Refining a nanobody against FtsJ from Paenibacillaceae

The surface this nanobody covers on the Paenibacillaceae cell division protein FtsJ is built around a short strand, the loops on either side of it and a neighbouring helix. It offers exposed backbone for hydrogen bonding and a hydrophobic patch bordered by charged side chains. All structures and binding outcomes here come from computation, and none has been measured.

The target sequence is: MTNTENKPKIHLYMDDWRPCPEGFALARTGEECLTLLRDCEVGILSLDHEMGPDEPSGSEVAARIVANGTFPKEIYLHTSSEYGRRSMYEILYAGKPEHVILHRDSMPEDVRRRAAAEQSQS

The starting nanobody is: QVQLVESGGGSVQAGGSLRLSCAASGTTFSLLSMGWFRQAPGKEREGVAALITYNGKTYYADSVKGRFTVSLDNAKNTVYLQMNSLKPEDTALYYCAAAPYLFRSWDDPDEYDYWGQGTQVTVSA

A model of the two together, with the target as the first chain:
Amino acid sequence: MTNTENKPKIHLYMDDWRPCPEGFALARTGEECLTLLRDCEVGILSLDHEMGPDEPSGSEVAARIVANGTFPKEIYLHTSSEYGRRSMYEILYAGKPEHVILHRDSMPEDVRRRAAAEQSQS
Amino acid sequence: QVQLVESGGGSVQAGGSLRLSCAASGTTFSLLSMGWFRQAPGKEREGVAALITYNGKTYYADSVKGRFTVSLDNAKNTVYLQMNSLKPEDTALYYCAAAPYLFRSWDDPDEYDYWGQGTQVTVSA
Repeated sequence: MTNTENKPKIHLYMDDWRPCPEGFALARTGEECLTLLRDCEVGILSLDHEMGPDEPSGSEVAARIVANGTFPKEIYLHTSSEYGRRSMYEILYAGKPEHVILHRDSMPEDVRRRAAAEQSQS
Repeated sequence: QVQLVESGGGSVQAGGSLRLSCAASGTTFSLLSMGWFRQAPGKEREGVAALITYNGKTYYADSVKGRFTVSLDNAKNTVYLQMNSLKPEDTALYYCAAAPYLFRSWDDPDEYDYWGQGTQVTVSA
């Protein structure tokens, strides 16, 4: 039981160089991502693996998500690194609660459009 | 397509007060950083005040500390700048700015993706 029901609700995109998709908040580092996962209710999280040279990789972030228990509702992986994709997927799959939806691939276009529409008032 | 609309600018005499408002519309809940900048004629745009939306942490330029207060009404997606004890040096075009990420430097204009058109504040001696 928790009493944090009024946390801000966001969708979160973790990437150090790509443009942030419409409707998403952007974490430009792993530490920003972990902070937002702790402090906000995150629906969709999309992770990259390769972050700057002195920053935790997506796999390290995934491991910390598991260790902290700070899961979003749904996870996508948008890395171009096959090693990074497999590493993040295996870490998250092994550690996630059953209700957390984990995808191996990046967000399909219809998911991106739905996320943008959910955040729009028009 | 976030839109930012400022209001509340105007003319006042030194020592007076004004409250600026910046209403955000469109895709708004992902805005993590919001702030106020100002630009006087012939000068570069400078940071005035900023806040982090989800935790309310605030930042101020030294020149306005104790006189200006930035605040956020989450329900209305509106950031305010309460300006008290106004000085002629505060005369400028004031801009609202926002980003979908946590800024690294609150007063760096390049850290903000969305900008309003500005509202003029004029302070007479």

Residues are numbered sequentially along each chain, without an antibody numbering scheme. At the start, the binder's CDR1 loop lies along target Gly23 to Ala25, and CDR2 reaches the helix around target Leu36. CDR3 pairs with the backbone of target Leu26 and surrounds target Arg28. Each candidate is compared with the parent sequence, meaning the best design so far.

The substitution p.Tyr54Ile is expected to weaken binding greatly. In the parent sequence, this CDR2 tyrosine rests against target Leu36, Asp39 and Cys40, whereas the candidate cannot be placed reliably on the target. A compact, branched isoleucine probably cannot cover the surface that a flat ring does. Tyr54 stays.

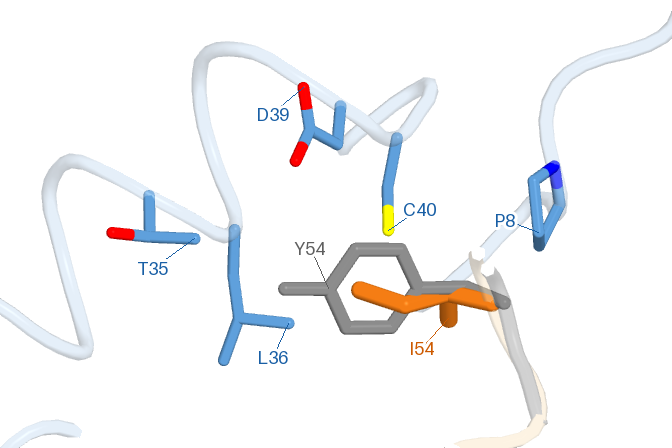
Binder p.Tyr54Ile near target Leu36, Asp39 and Cys40, with the old side chain gray, the new one orange and target residues blue. In every panel, a dashed line is a polar contact in that particular model; only those that persist from model to model count as bonds in the text.

As for p.Thr27Val + p.Leu32Phe + p.Phe103Tyr, the binder ends up with far worse predicted binding. In the parent's CDR1, Thr27 meets target Gly23 and Gln119, and Leu32 sits against target Ala25 and Leu36, while Phe103 in CDR3 only grazes target Arg28. The candidate has no dependable binding position. Phenylalanine may be too bulky at position 32, but its effect is not isolated, and the whole set is dropped.

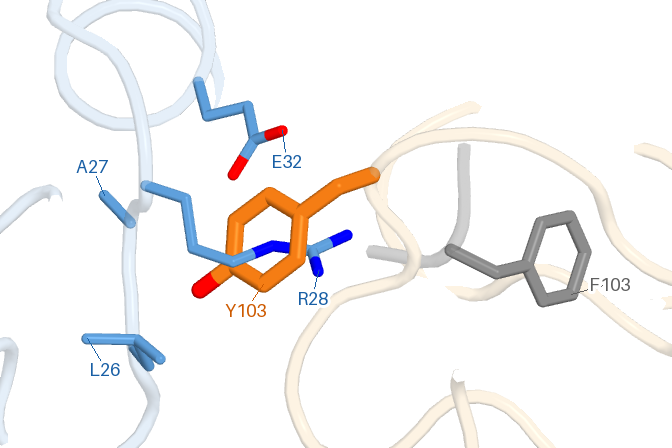
Binder p.Phe103Tyr, laid onto the parent's pose, near target Leu26, Arg28 and Glu32.

When you put p.Ser30Lys + p.Tyr54Arg + p.Leu102Val into the binder, predicted affinity falls steeply. Beforehand, binder Ser30 touches target Phe24, Tyr54 covers the helix, and Leu102 in CDR3 contacts target Glu32 while its backbone hydrogen bonds to target Arg28. Afterwards, no convincing complex forms. Long cationic side chains may be a poor match for the hydrophobic parts of this surface. The parent sequence stands.

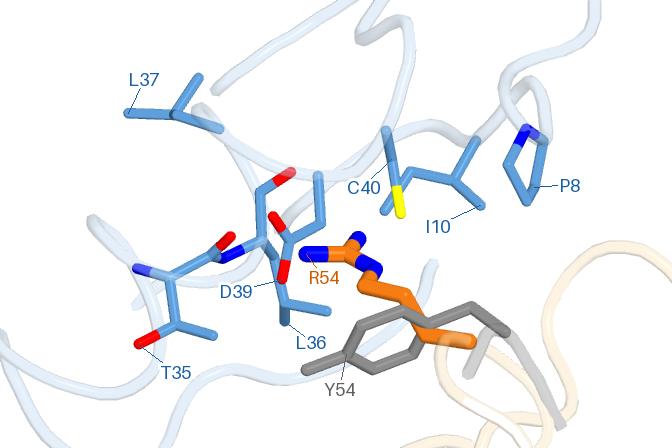
Binder p.Tyr54Arg, laid onto the parent's pose, near target Leu36, Asp39 and Cys40.

The binder is changed by p.Thr27Gln + p.Leu32Val + p.Tyr54Asn. What follows for predicted binding is severe impairment. The pose becomes too uncertain to say whether Gln27 keeps threonine's contacts with target Gly23 and Gln119. Both binder residues that lean on target Leu36 shrink, which plausibly leaves that patch poorly covered. None of these substitutions is kept.

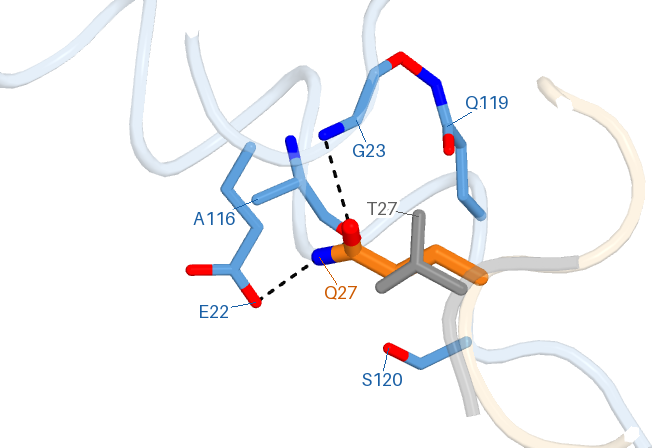
Binder p.Thr27Gln near target Glu22, Gly23 and Gln119.

Bottom line on p.Thr28Leu: improved predicted binding. The CDR1 threonine only brushes target Gln119, and the leucine has no consistent target contact. Elsewhere, binder Pro100 gains contact with target Cys20, and binder Arg104 stops pressing against the like-charged target Arg28. The benefit may therefore be indirect, through how the loops settle. This candidate becomes the parent sequence.

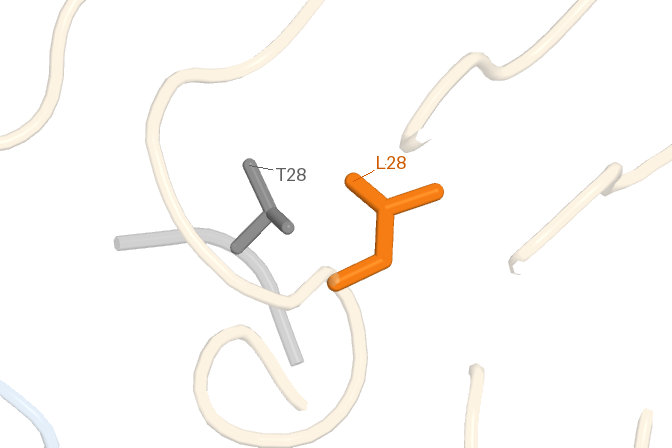
Binder p.Thr28Leu, with no target residue close enough to draw.

The substitution p.Ile52Leu is expected to improve binding. Neither isomer at this CDR2 position holds a contact with the target, but nearby binder Tyr54 trades target Pro8 for Thr35 on the helix. Moving the side chain's branch away from the backbone may help the loop present its tyrosine, although the contacts do not establish this. Leu52 is carried forward.

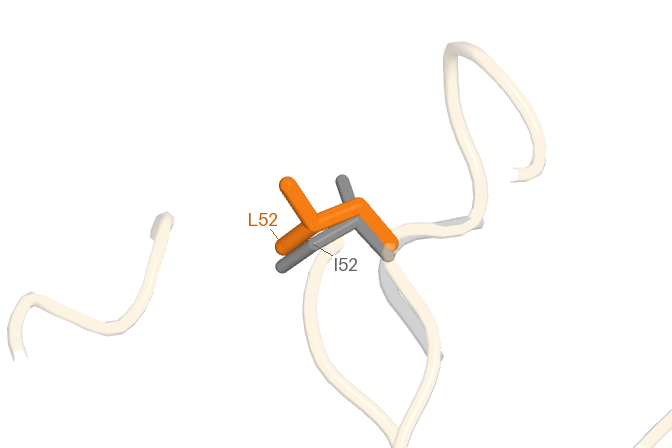
Binder p.Ile52Leu, with no target residue within drawing range.

As for p.Ser30Thr + p.Asp107Asn + p.Glu111Gln, the binder is predicted to end up binding worse. Position 30 moves from target Ile10 and Ala25 to Gly23 and Phe24, and position 107 in CDR3 has no lasting contact in either form. Binder Glu111 forms a salt bridge with target Arg28, which neutral Gln111 hardly reaches. Losing that charge pair is a plausible cost, though it is not tested alone. The candidate is discarded.

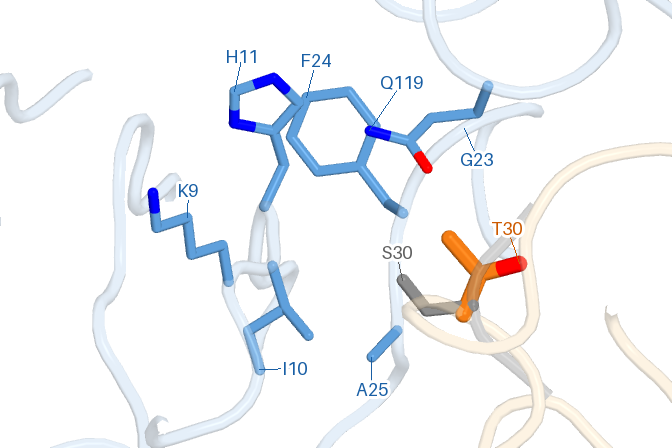
Binder p.Ser30Thr near target Ile10, Gly23, Phe24 and Ala25.

When you put p.Leu28Trp + p.Tyr101Gln + p.Arg104Leu into the binder, computed affinity drops sharply. Where Leu28 skims target Gly23 and Gln119, Trp28 spreads over target Lys9, Ile10, His11 and Gly43 and hydrogen bonds to Glu118. In CDR3, Gln101 still meets target Leu26 and Arg28, now without a ring, and Leu104 removes a positive charge near Arg28. Binder Leu102, however, loses its backbone hydrogen bond to that arginine. New contacts at the edge apparently need not make up for disturbing the centre, and the parent sequence is retained.

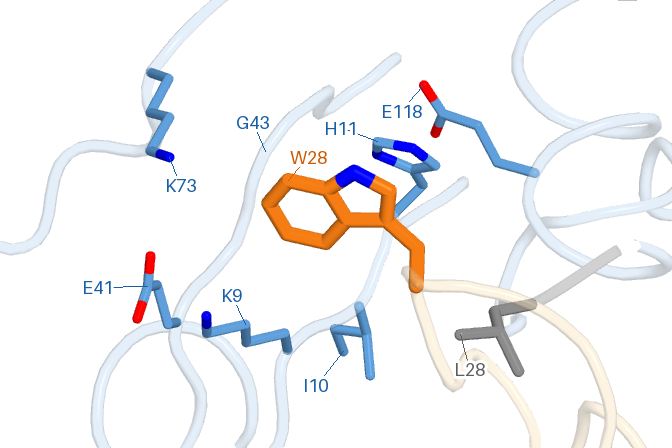
Binder p.Leu28Trp, with the old binder laid onto the new pose, near target Lys9, Ile10, His11 and Glu118.

The next candidate carries p.Leu28Asn + p.Leu32Ile + p.Tyr54Phe. What follows is a large loss of predicted binding. Position 28 remains peripheral, Ile32 keeps target Ala25 and Leu36, and Phe54 keeps the tyrosine's partners while adding target Pro8. Binder Ser30 even gains a hydrogen bond to the backbone of target Gly23. The contacts do not explain the loss, though leucine's shape or tyrosine's hydroxyl may matter. The set is rejected.

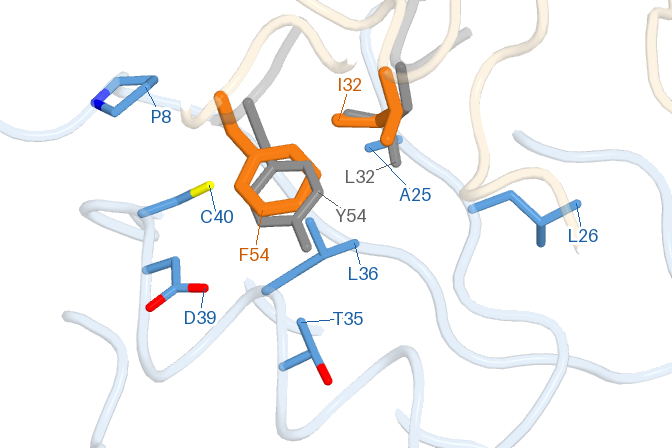
Binder p.Leu32Ile + p.Tyr54Phe near target Ala25, Leu36, Asp39 and Cys40.

Bottom line on p.Leu28Ala + p.Leu32Phe + p.Pro100Arg: much poorer predicted binding. In the parent, Leu28 is marginal, Leu32 lies on the hydrophobic patch, and Pro100 touches target Cys20 and pairs backbone to backbone with target Leu26. The candidate finds no reliable pose. Replacing the rigid proline could loosen CDR3, and a ring at position 32 could crowd target Ala25 and Leu36. Nothing is carried forward.

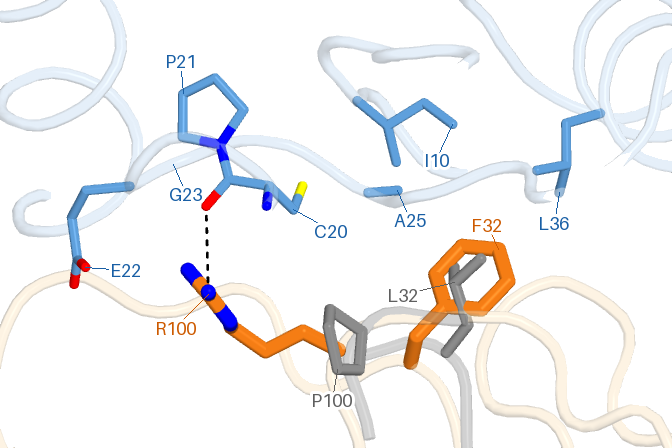
Binder p.Leu32Phe + p.Pro100Arg near target Cys20, Ala25 and Leu36.

The combination p.Thr27Asn + p.Ser30Asn + p.Arg104Val is expected to improve binding. The pose shifts, and position 27 leaves target Glu22 to hydrogen bond with the backbone of target Lys9 and, through its own backbone, with Gln119. Where Ser30 touches target Ile10 and Ala25, Asn30 lies against Gly23 and Phe24 and hydrogen bonds to Gln119 and the backbones of His11 and Gly23. An amide both donates and accepts hydrogen bonds, which may suit these exposed loops.

Val104 removes a like charge near target Arg28 and makes no stable contact itself. Binder Gln1 and Ser25 gain hydrogen bonds to target Ser120 and Gln119, respectively, while binder Glu111 loses its salt bridge. The three substitutions share the credit and enter the parent sequence together.

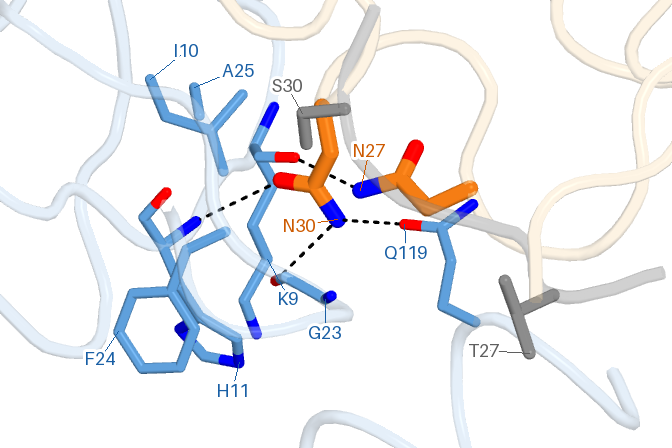
Binder p.Thr27Asn + p.Ser30Asn near target Lys9, His11, Gly23 and Gln119.

As for p.Gly26Ala + p.Phe29Trp + p.Tyr54Gln, modelled binding ends up far weaker. In CDR1, Ala26 merely touches target Gln119 where glycine forms a backbone hydrogen bond, and position 29 moves from target Pro8 to Lys9. Gln54 keeps target Leu36 and Asp39 and swaps Thr35 for Cys40. Binder Glu111 regains its salt bridge, but binder Gln1 and Ser25 lose hydrogen bonds. Those losses and the missing ring at position 54 may both contribute. The parent sequence is unchanged.

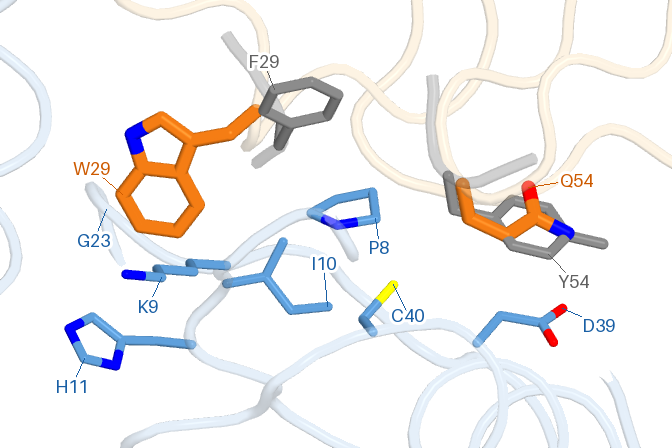
Binder p.Phe29Trp + p.Tyr54Gln near target Pro8, Lys9, Asp39 and Cys40.

When you put p.Asn30Thr into the binder, predicted affinity falls a long way. Threonine touches target Phe24 and Gln119 but makes none of asparagine's hydrogen bonds to target His11, Gly23 and Gln119. Bonds from binder Gln1 and Ser25 also disappear, and the return of the Glu111 salt bridge does not compensate. This arrangement of CDR1 seems to depend on the amide, so Asn30 stays in the parent sequence.

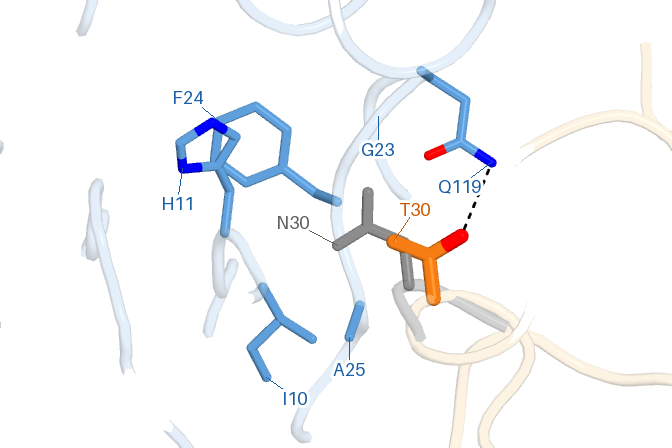
Binder p.Asn30Thr near target His11, Gly23, Phe24 and Gln119.

The binder is changed by p.Asn30Val + p.Leu32Trp + p.Leu102Asn. What follows is heavily impaired binding in the prediction, with no trustworthy pose. Valine's side chain cannot reproduce the hydrogen bonds of Asn30, tryptophan may overfill the space beside target Ala25 and Leu36, and a polar asparagine replaces the leucine lying against target Glu32. Any of these could be responsible, and all are dropped.

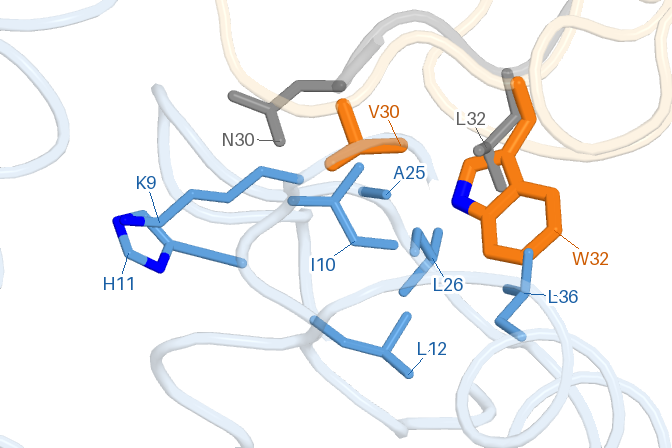
Binder p.Asn30Val + p.Leu32Trp, laid onto the parent's pose, near target His11, Ala25 and Leu36.

Bottom line on p.Phe29Pro + p.Asn30Thr + p.Val104Arg: better predicted binding. The pose shifts again. Phe29's contact with target Pro8 gives way to a proline lightly skirting target Cys20 to Phe24. Thr30 gives up the asparagine's network, pairs backbone to backbone with target Phe24 and rests on Ala25. Binder Leu28 pairs similarly with target Gly23, Asn27 meets target Glu22, and Pro100 settles against target Leu26. Binder Gln1 and Ser25 lose hydrogen bonds, and Arg104 is again near target Arg28.

The threonine that is costly alone thus belongs to a favorable set here. Proline may reshape CDR1 so that its backbone takes over from the amide, although the restored arginine could also contribute. This candidate becomes the parent sequence.

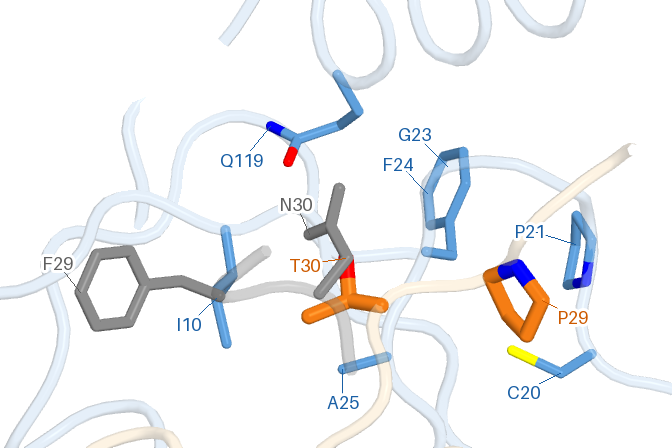
Binder p.Phe29Pro + p.Asn30Thr near target Cys20, Gly23, Phe24 and Ala25.

The combination p.Pro29Asn + p.Tyr54Phe + p.Tyr101Phe is expected to weaken binding greatly. Asn29 turns proline's glancing contacts into hydrogen bonds with the backbones of target Cys20 and Pro21, while binder Pro100 loses Cys20. Phe54 still meets target Leu36, Asp39 and Cys40, and Phe101 still meets target Leu26 and Arg28. These small differences hardly explain the result, which may reflect lost rigidity or the missing hydroxyls. The candidate is set aside.

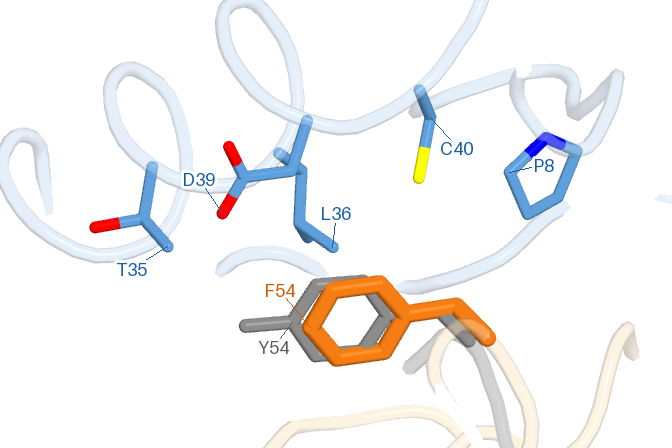
Binder p.Tyr54Phe near target Leu36, Asp39 and Cys40.

As for p.Leu28Thr, the binder ends up with worse predicted binding. Both residues make the same backbone hydrogen bond with target Gly23, so the contacts offer no explanation. The result agrees with the earlier preference for leucine over threonine here, perhaps because branching next to the backbone alters the loop's shape. Leu28 is retained.

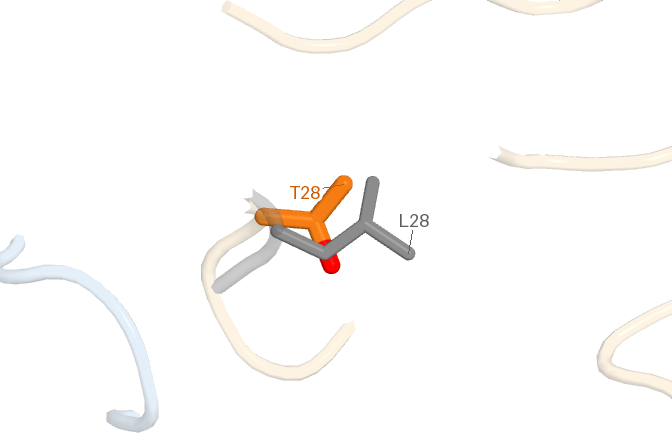
Binder p.Leu28Thr, with no target residue near enough to draw.

The best design overall carries p.Thr27Asn + p.Thr28Leu + p.Phe29Pro + p.Ser30Thr + p.Ile52Leu relative to the start. It is predicted to bind far better than the starting nanobody, and its interface is modelled with confidence.

Its sequence is: QVQLVESGGGSVQAGGSLRLSCAASGNLPTLLSMGWFRQAPGKEREGVAALLTYNGKTYYADSVKGRFTVSLDNAKNTVYLQMNSLKPEDTALYYCAAAPYLFRSWDDPDEYDYWGQGTQVTVSA

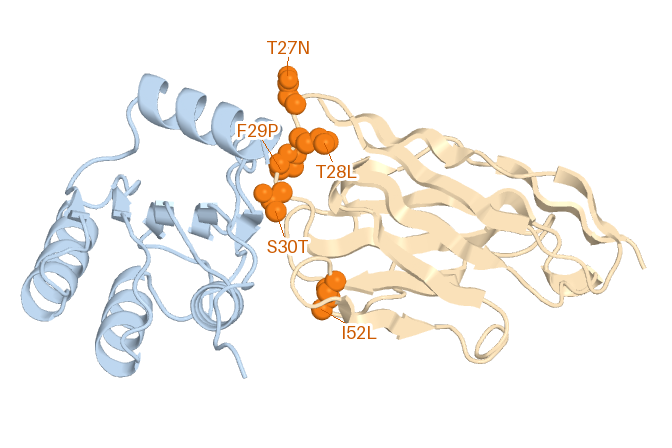
The whole final complex, with the target pale blue, the binder pale orange and side chains that differ from the start as orange spheres.

Against this target, the predictions favor a binder that pairs its backbone with the exposed strand and the loop leading into it: binder Leu28 with target Gly23, Thr30 with target Phe24, and Pro100 with target Leu26. Position 30 depends on context, with asparagine favored in the Phe29 design and threonine succeeding alongside Pro29 and Arg104. Leucines at binder positions 28 and 52 appear to help indirectly. On the helix side, the predictions favor a medium-sized hydrophobic Leu32 and an aromatic Tyr54 around target Leu36. Around target Arg28, they favor keeping binder Tyr101, Leu102 and the acidic Glu111, although the salt bridge is dispensable in one pose and a nearby Arg104 is tolerated.

The changes to avoid are replacements of binder Leu32, Tyr54, Pro100, Tyr101 or Leu102, including conservative ones. Every candidate containing one is predicted to bind far worse, although only p.Tyr54Ile is tested alone. Extra contacts at the rim are no guarantee of a predicted gain, and the favored designs all keep these central residues.